# Changing a nanobody's loops against a tetratricopeptide repeat protein

The target, a tetratricopeptide repeat protein from a Bryobacterales bacterium: MAPLNETPRSAVQWHSAAMEELESGHIEDALRSLRRAVEIDPRAWRAWNDLGVVLEALGNRRDAVHCYGRALRAAPDAEEPRRNLMLLALGLSLERSLEMAPPRGNRALLATAR

The starting nanobody (VHH): QVQLVESGGGLVQAGGSLRLSCAASGITFPIYVLAWYRQDPGKQRALVARIYTNGITVYDDSVKGRFTISRDNAKNTVHLQMNSLKPEDTAVYYCNAAFSTFYQGYWGQGTQVTVSS

The site is mostly helical. It offers greasy target residues such as M19, L22, V53, V54, L87 and L90, alongside the acids E23, D50, E56 and E80. Numbering runs sequentially along each chain, with no antibody numbering scheme.

Nothing here has been made or tested, so every structure and binding effect is a prediction. Each round changes the nanobody and compares it with the template, meaning the best design so far.

## Round 1: I31->F and Y106->N

Predicted affinity falls with this pair. In the template, I31 of CDR1 rests against target L22 and A57, and Y106 of CDR3 against target E23. The variant has no reliable pose. Phenylalanine may crowd its spot, or asparagine may be too short, but the two effects can't be separated.

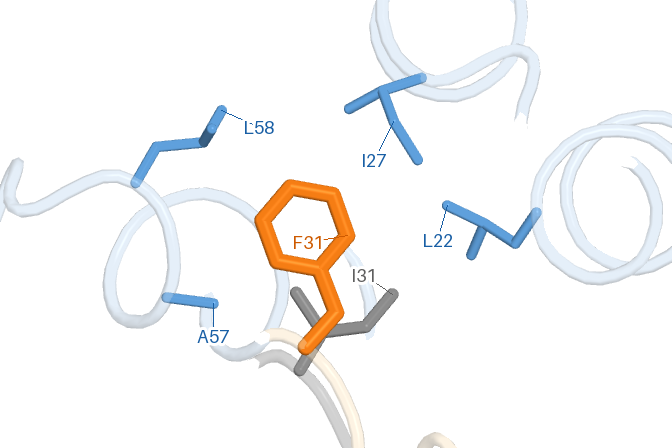
I31->F beside target L22, I27, A57 and L58, with the old side chain gray, the new one orange and target residues blue. In every panel, a dashed line is a polar contact in that particular model; a bond that most other predictions lack is treated as absent in the text.

## Round 2: T101->S

Computed binding stays about level. T101 in CDR3 packs against target E80 and hydrogen-bonds to it through the backbone, whereas serine, a methyl group smaller, only grazes it. That lost contact seems to cost little, and the template keeps threonine.

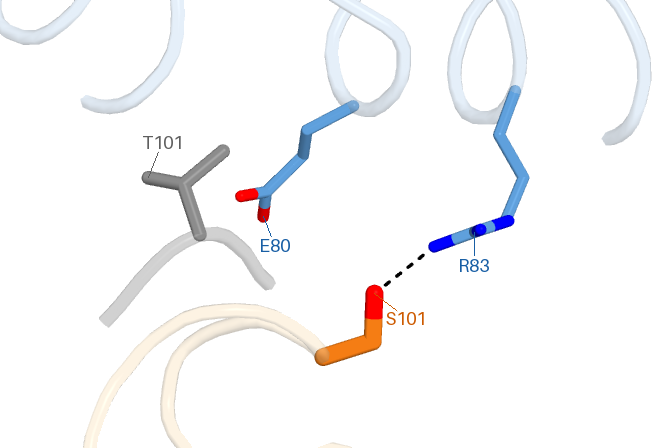
T101->S near target E80 and R83, with the old binder overlaid on the new pose.

## Round 3: G55->I

This change is predicted to diminish binding. G55 in CDR2 has no lasting target contact, yet isoleucine leaves the pose uncertain. Glycine allows backbone angles that branched residues resist, so it may be shaping the loop.

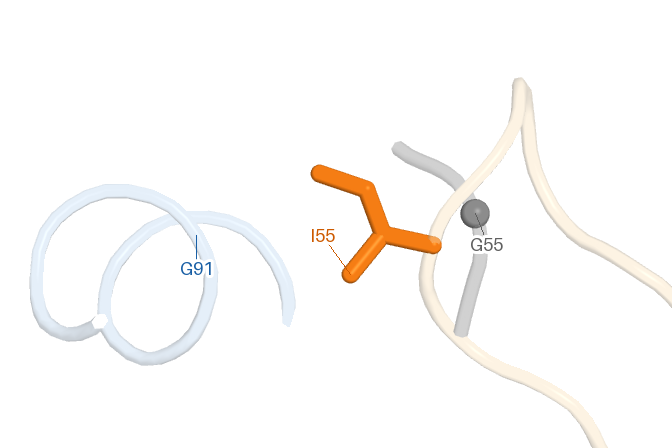
G55->I near target G91, with the variant overlaid on the earlier pose.

## Round 4: F99->M

Computed binding goes down. F99 in CDR3 nestles among target M19, L22, D50, V53 and V54, while the methionine variant finds no dependable pose. Both residues are hydrophobic, so this patch probably needs the breadth and rigidity of the aromatic ring.

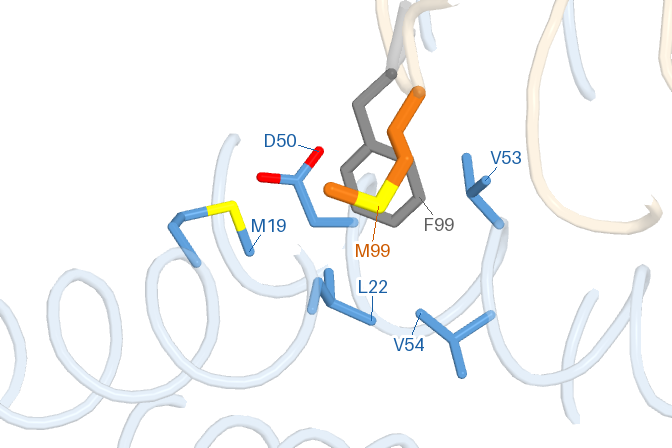
F99->M among target M19, L22, D50, V53 and V54, overlaid on the earlier pose.

## Round 5: T53->R

Predicted affinity rises, and this variant becomes the template. T53 in CDR2 makes no consistent contact, but arginine lies against target V53, forms a salt bridge with E56 and hydrogen-bonds to N84. A long, partly greasy chain with a positive tip plausibly suits a valine next to an acid. The gain comes despite binder S100 losing its hydrogen bond to target E80.

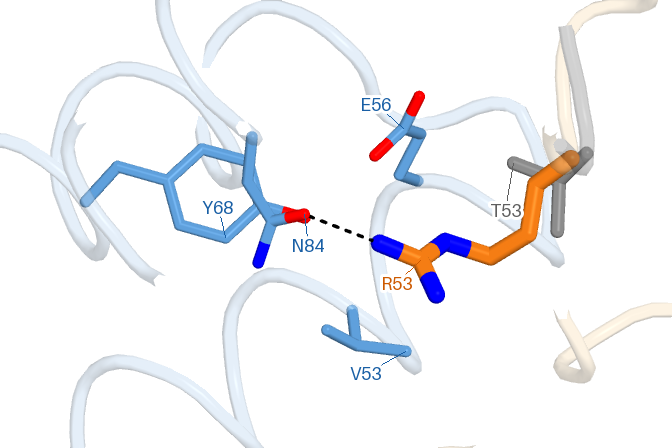
T53->R with target V53, E56, Y68 and N84.

## Round 6: Y52->Q and F102->I

Together these are predicted to diminish binding. Y52 in CDR2 leans on target R83 and L87, and F102 in CDR3 on target R46. With both rings gone, no convincing pose emerges. Flat aromatic faces pack well on arginine and leucine, so either loss could be responsible.

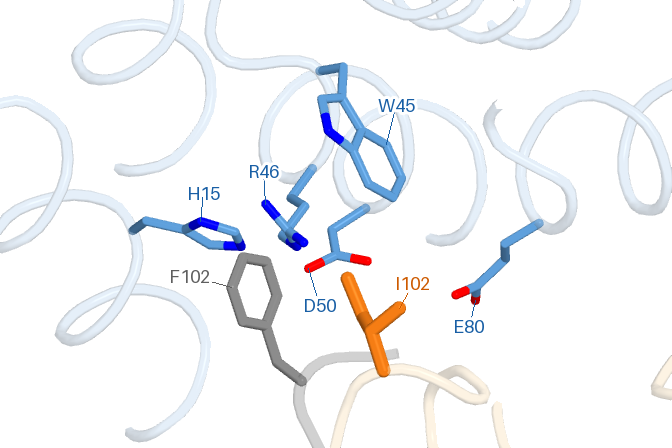
F102->I near target H15, W45, R46, D50 and E80.

## Round 7: F102->Y and Y103->I

Computed binding goes up, and both CDR3 changes enter the template. F102 touches only target R46, whereas tyrosine packs against W45, R46, D50 and E80 and hydrogen-bonds to N49, D50 and the R46 backbone. Its hydroxyl looks well suited to these polar neighbors. Meanwhile I103 finds target M19, a hydrophobic partner that Y103 does not hold. Either change may contribute.

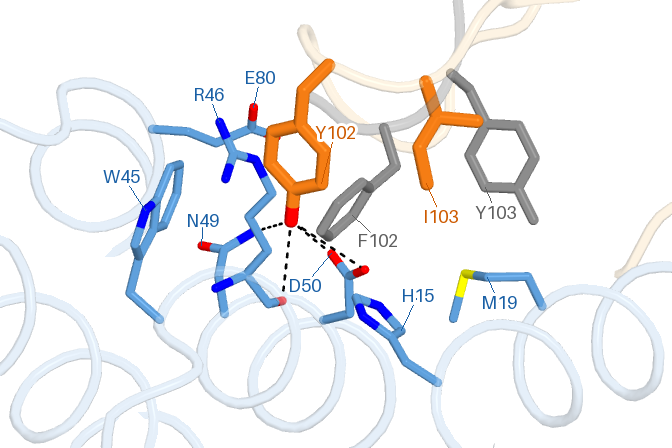
F102->Y and Y103->I with target H15, M19, W45, R46, N49, D50 and E80.

## Round 8: N54->D and Y106->W

Predicted affinity falls. Position 54 in CDR2 trades a hydrogen bond to the target L87 backbone for a salt bridge with R83. At 106, tryptophan only brushes target E23, where tyrosine forms a hydrogen bond.

The pose also moves. Binder P30 meets target A57 and binder R53 regains its salt bridge with E56, but binder T28 and I31 lose target L22, and I31 loses A57 too. Added salt bridges apparently don't make up for those losses.

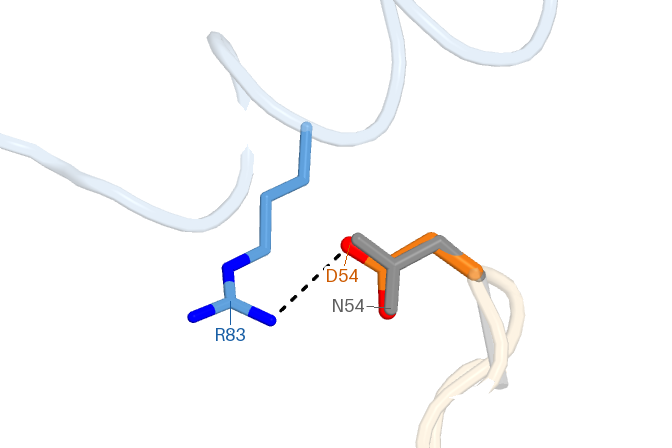
N54->D beside target R83, with the old binder overlaid on the new pose.

## Round 9: N54->Q and Y102->W

This pair is predicted to boost binding and is carried forward. Glutamine, one carbon longer than asparagine, gives up the hydrogen bond to the target L87 backbone, instead bonding to E56 and packing on E56 and L87. Tryptophan covers target W45, R46, N49, D50 and E80, keeping only the D50 hydrogen bond of those tyrosine makes. Longer reach at 54 or a broader ring at 102 could explain the gain.

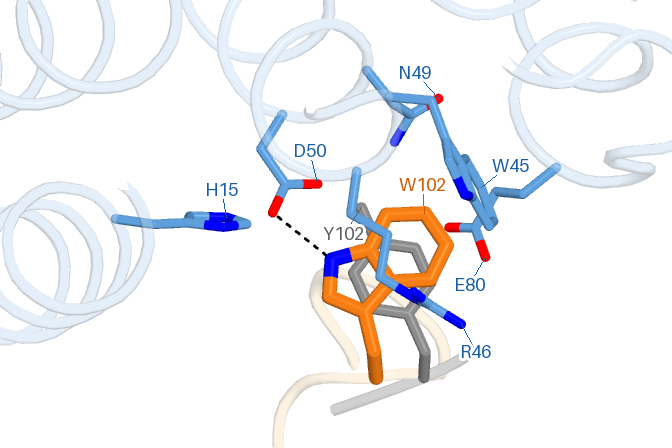
Y102->W with target H15, W45, R46, N49, D50 and E80.

## Round 10: W102->F

With phenylalanine back, computed binding goes down. Of tryptophan's partners, only target W45 remains. Binder R53 picks up target N84, but binder F99, I103 and Y106 lose their packing on target V54, M19 and E23, respectively. This single change suggests that 102 needs a ring able to donate a hydrogen bond to D50, and that it helps seat the rest of CDR3.

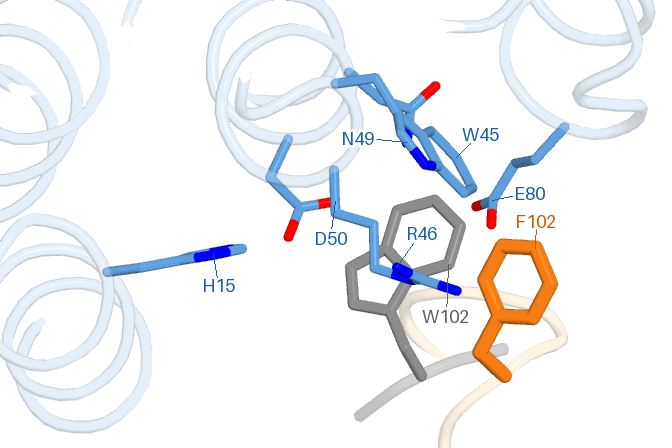
W102->F with target H15, W45, R46, N49, D50 and E80.

## Round 11: Y32->W

The larger ring is predicted to diminish binding. Either residue at this CDR1 position just skims target E23, and binder F29 even gains packing on target I27. The contacts don't explain the drop.

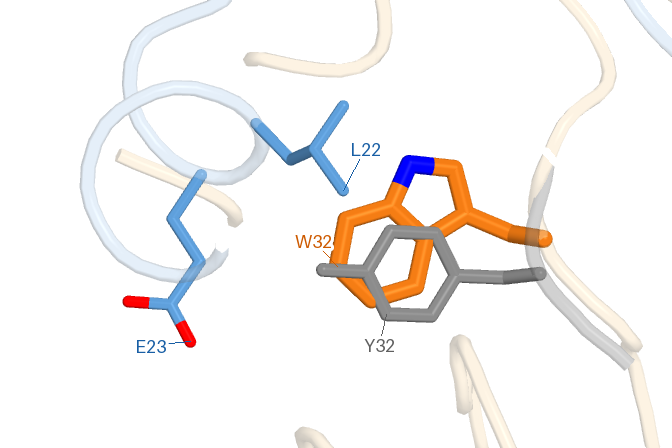
Y32->W near target L22 and E23.

## Round 12: F99->P and T101->S

Predicted affinity falls sharply. Proline holds none of F99's contacts with target M19, L22, D50, V53 and V54. Serine still hydrogen-bonds to target E80, though threonine's backbone bond is gone. The pose shifts, with binder R53 engaging target E56 and N84. Given round 4, losing the ring is the likelier cause, but this pair alone can't establish that.

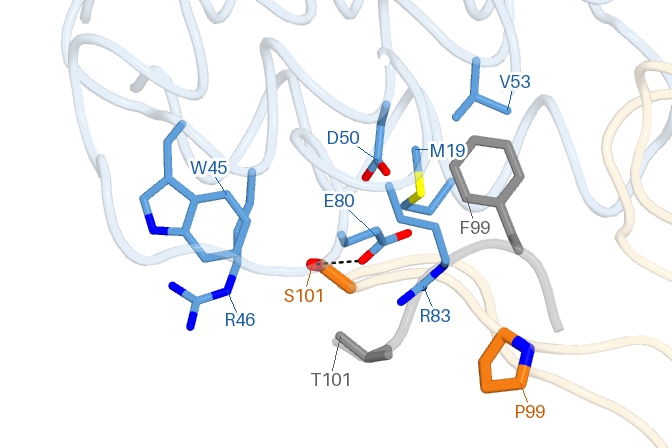
F99->P and T101->S with target M19, W45, R46, D50, V53, E80 and R83.

## Round 13: Y106->D

Computed binding goes down steeply. Y106 packs on target E23 and hydrogen-bonds to it, while aspartate puts a negative charge beside that acid. Repulsion probably compounds the lost contact, and a hydrogen bond gained between binder R53 and target N84 doesn't rescue it.

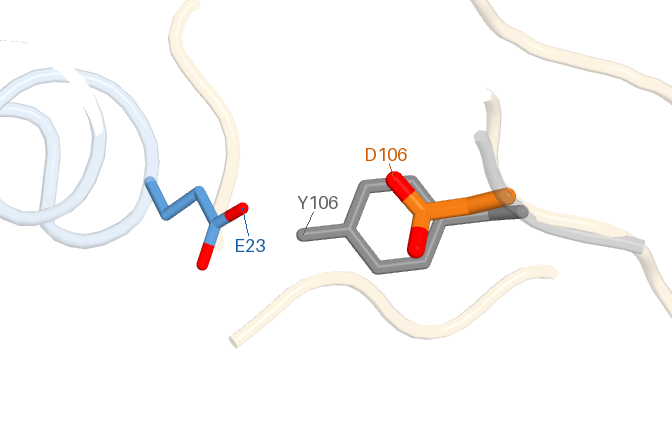
Y106->D beside target E23.

## Round 14: Y32->D

This change is predicted to diminish binding greatly. Tyrosine's faint touch on target E23 gives way to a complex with no trustworthy pose. Charge repulsion may contribute, but neutral tryptophan also does worse here, so tyrosine's size and shape may be supporting the binder's loops.

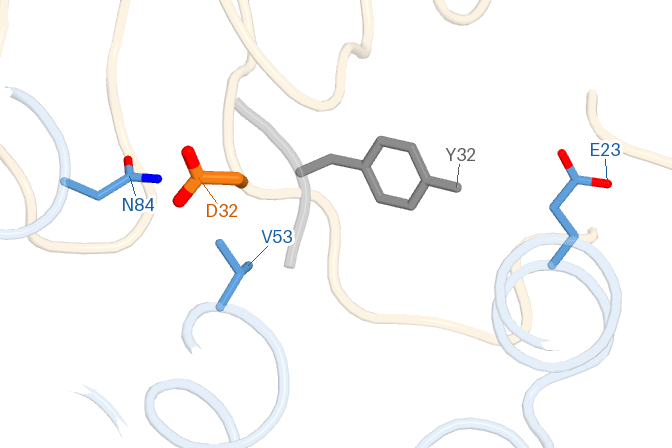
Y32->D near target E23, V53 and N84, overlaid on the earlier pose.

## Round 15: T101->S

On the current template, predicted affinity rises, and serine stays. Both residues hydrogen-bond to target E80 through backbone and side chain, so the contacts don't reveal why. The same change is neutral in round 2, which suggests its value depends on its neighbors. This result also points to proline as the problem in round 12.

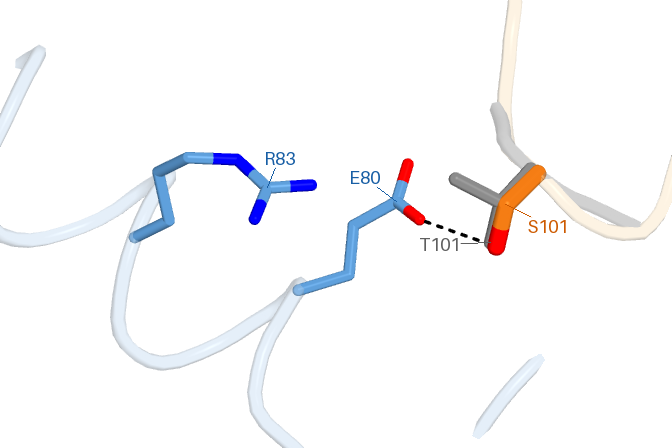
T101->S beside target E80 and R83.

## Round 16: I56->S

Computed binding goes down. I56 in CDR2 spans target L87 and L90, while serine reaches only L87. A small polar residue is probably a poor cover for two leucines.

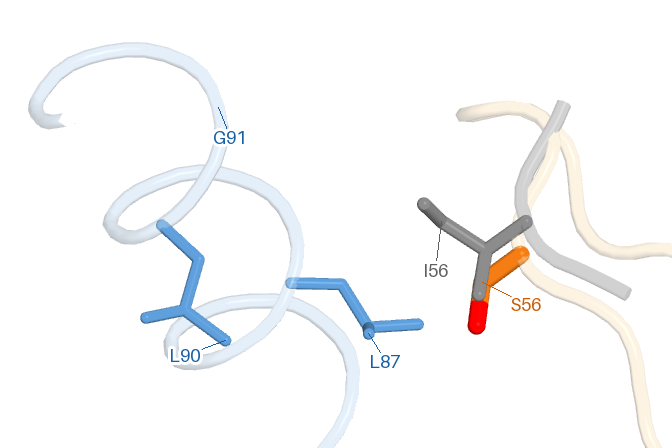
I56->S near target L87, L90 and G91.

## Round 17: Q104->R and Y106->N

These CDR3 changes are predicted to diminish binding. Neither residue at 104 holds on to the target, and N106 loses tyrosine's hydrogen bond to target E23. As the pose slides, binder I27 meets target G25 and binder R53 bonds to target N84, while binder Y52 leaves target R83.

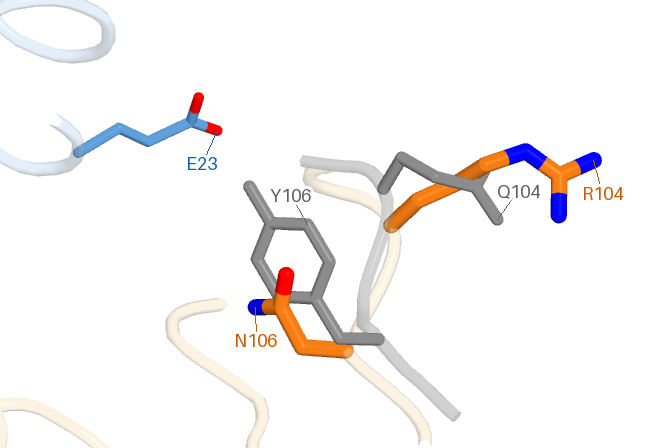
Q104->R and Y106->N, with target E23.

## Round 18: Q104->R

Alone, this change leaves predicted affinity essentially unchanged, and the template keeps glutamine. Neither side chain settles against the target, so the added charge has no evident partner. By inference, Y106->N accounts for the loss in round 17.

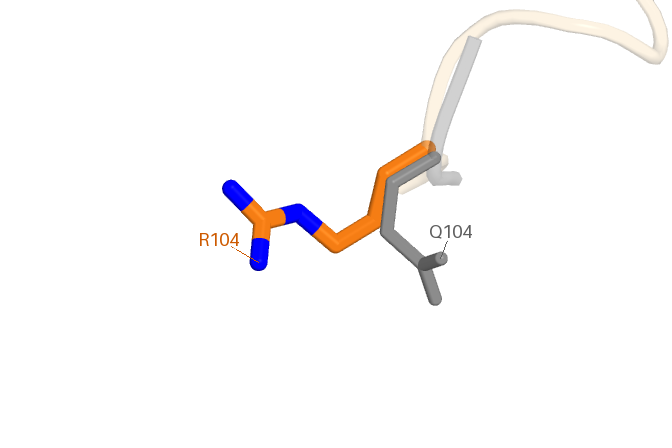
Q104->R, with no target residue close enough to draw.

## Round 19: T28->P and Y106->N

Predicted affinity falls a long way. T28 in CDR1 packs on target I27 and hydrogen-bonds to the L22 backbone. Proline touches both but has no hydrogen to donate. N106 again misses target E23, although binder R53 gains target N84. Asparagine is already suspect, so proline's share of the drop is uncertain.

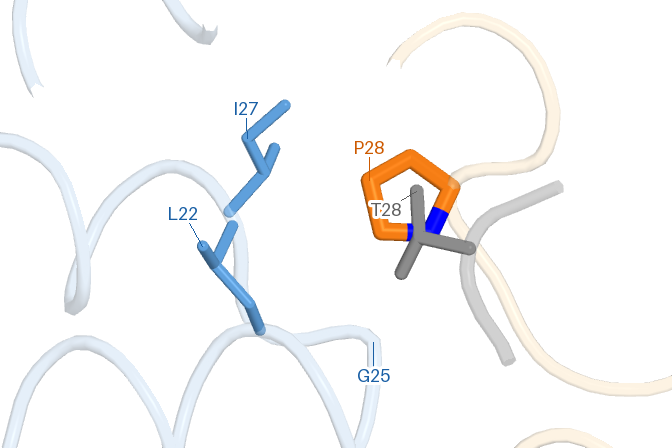
T28->P near target L22, G25 and I27.

## The resulting design

The best design overall is the template from round 15: QVQLVESGGGLVQAGGSLRLSCAASGITFPIYVLAWYRQDPGKQRALVARIYRQGITVYDDSVKGRFTISRDNAKNTVHLQMNSLKPEDTAVYYCNAAFSSWIQGYWGQGTQVTVSS

It differs from the start by T53->R, N54->Q, T101->S, F102->W and Y103->I. Its computed binding is far better than the starting nanobody's, and the modelled interface is moderately confident.

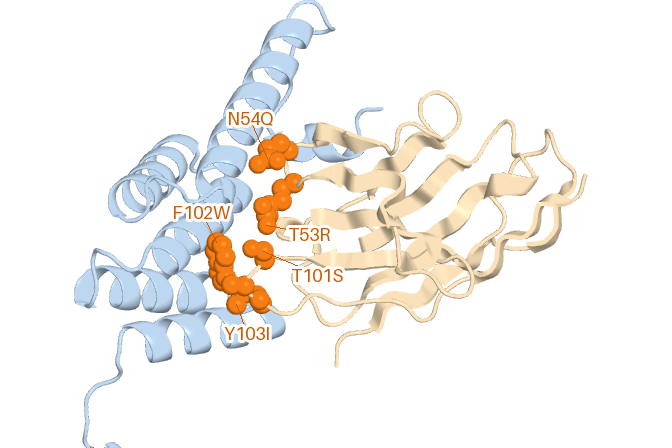
The whole final complex, with the target pale blue, the binder pale orange and side chains that differ from the start as orange spheres.

## What this target wants from a binder

In CDR3, the predictions favor phenylalanine at 99 on the patch around target M19, L22, V53 and V54, and a large, hydrogen-bonding ring at 102, here tryptophan against target W45 and D50. Tyrosine at 106 suits target E23, and serine at 101 suits E80 in the final loop. I103 adds packing on target M19, though its benefit is never isolated.

In CDR2, they favor arginine at 53 and a hydrophobic residue at 56 over target L87 and L90. R53's polar contacts come and go, leaving only its packing on target V53 in the final model. Q54 reaches target E56, and Y52 rests on target R83 and L87. In CDR1, T28 and I31 hold the edge at target L22.

The predictions argue against acids near target E23, removing the rings at 99 or 106, and shrinking I56. They also favor keeping binder Y32 and G55, which appear to matter despite making little or no target contact.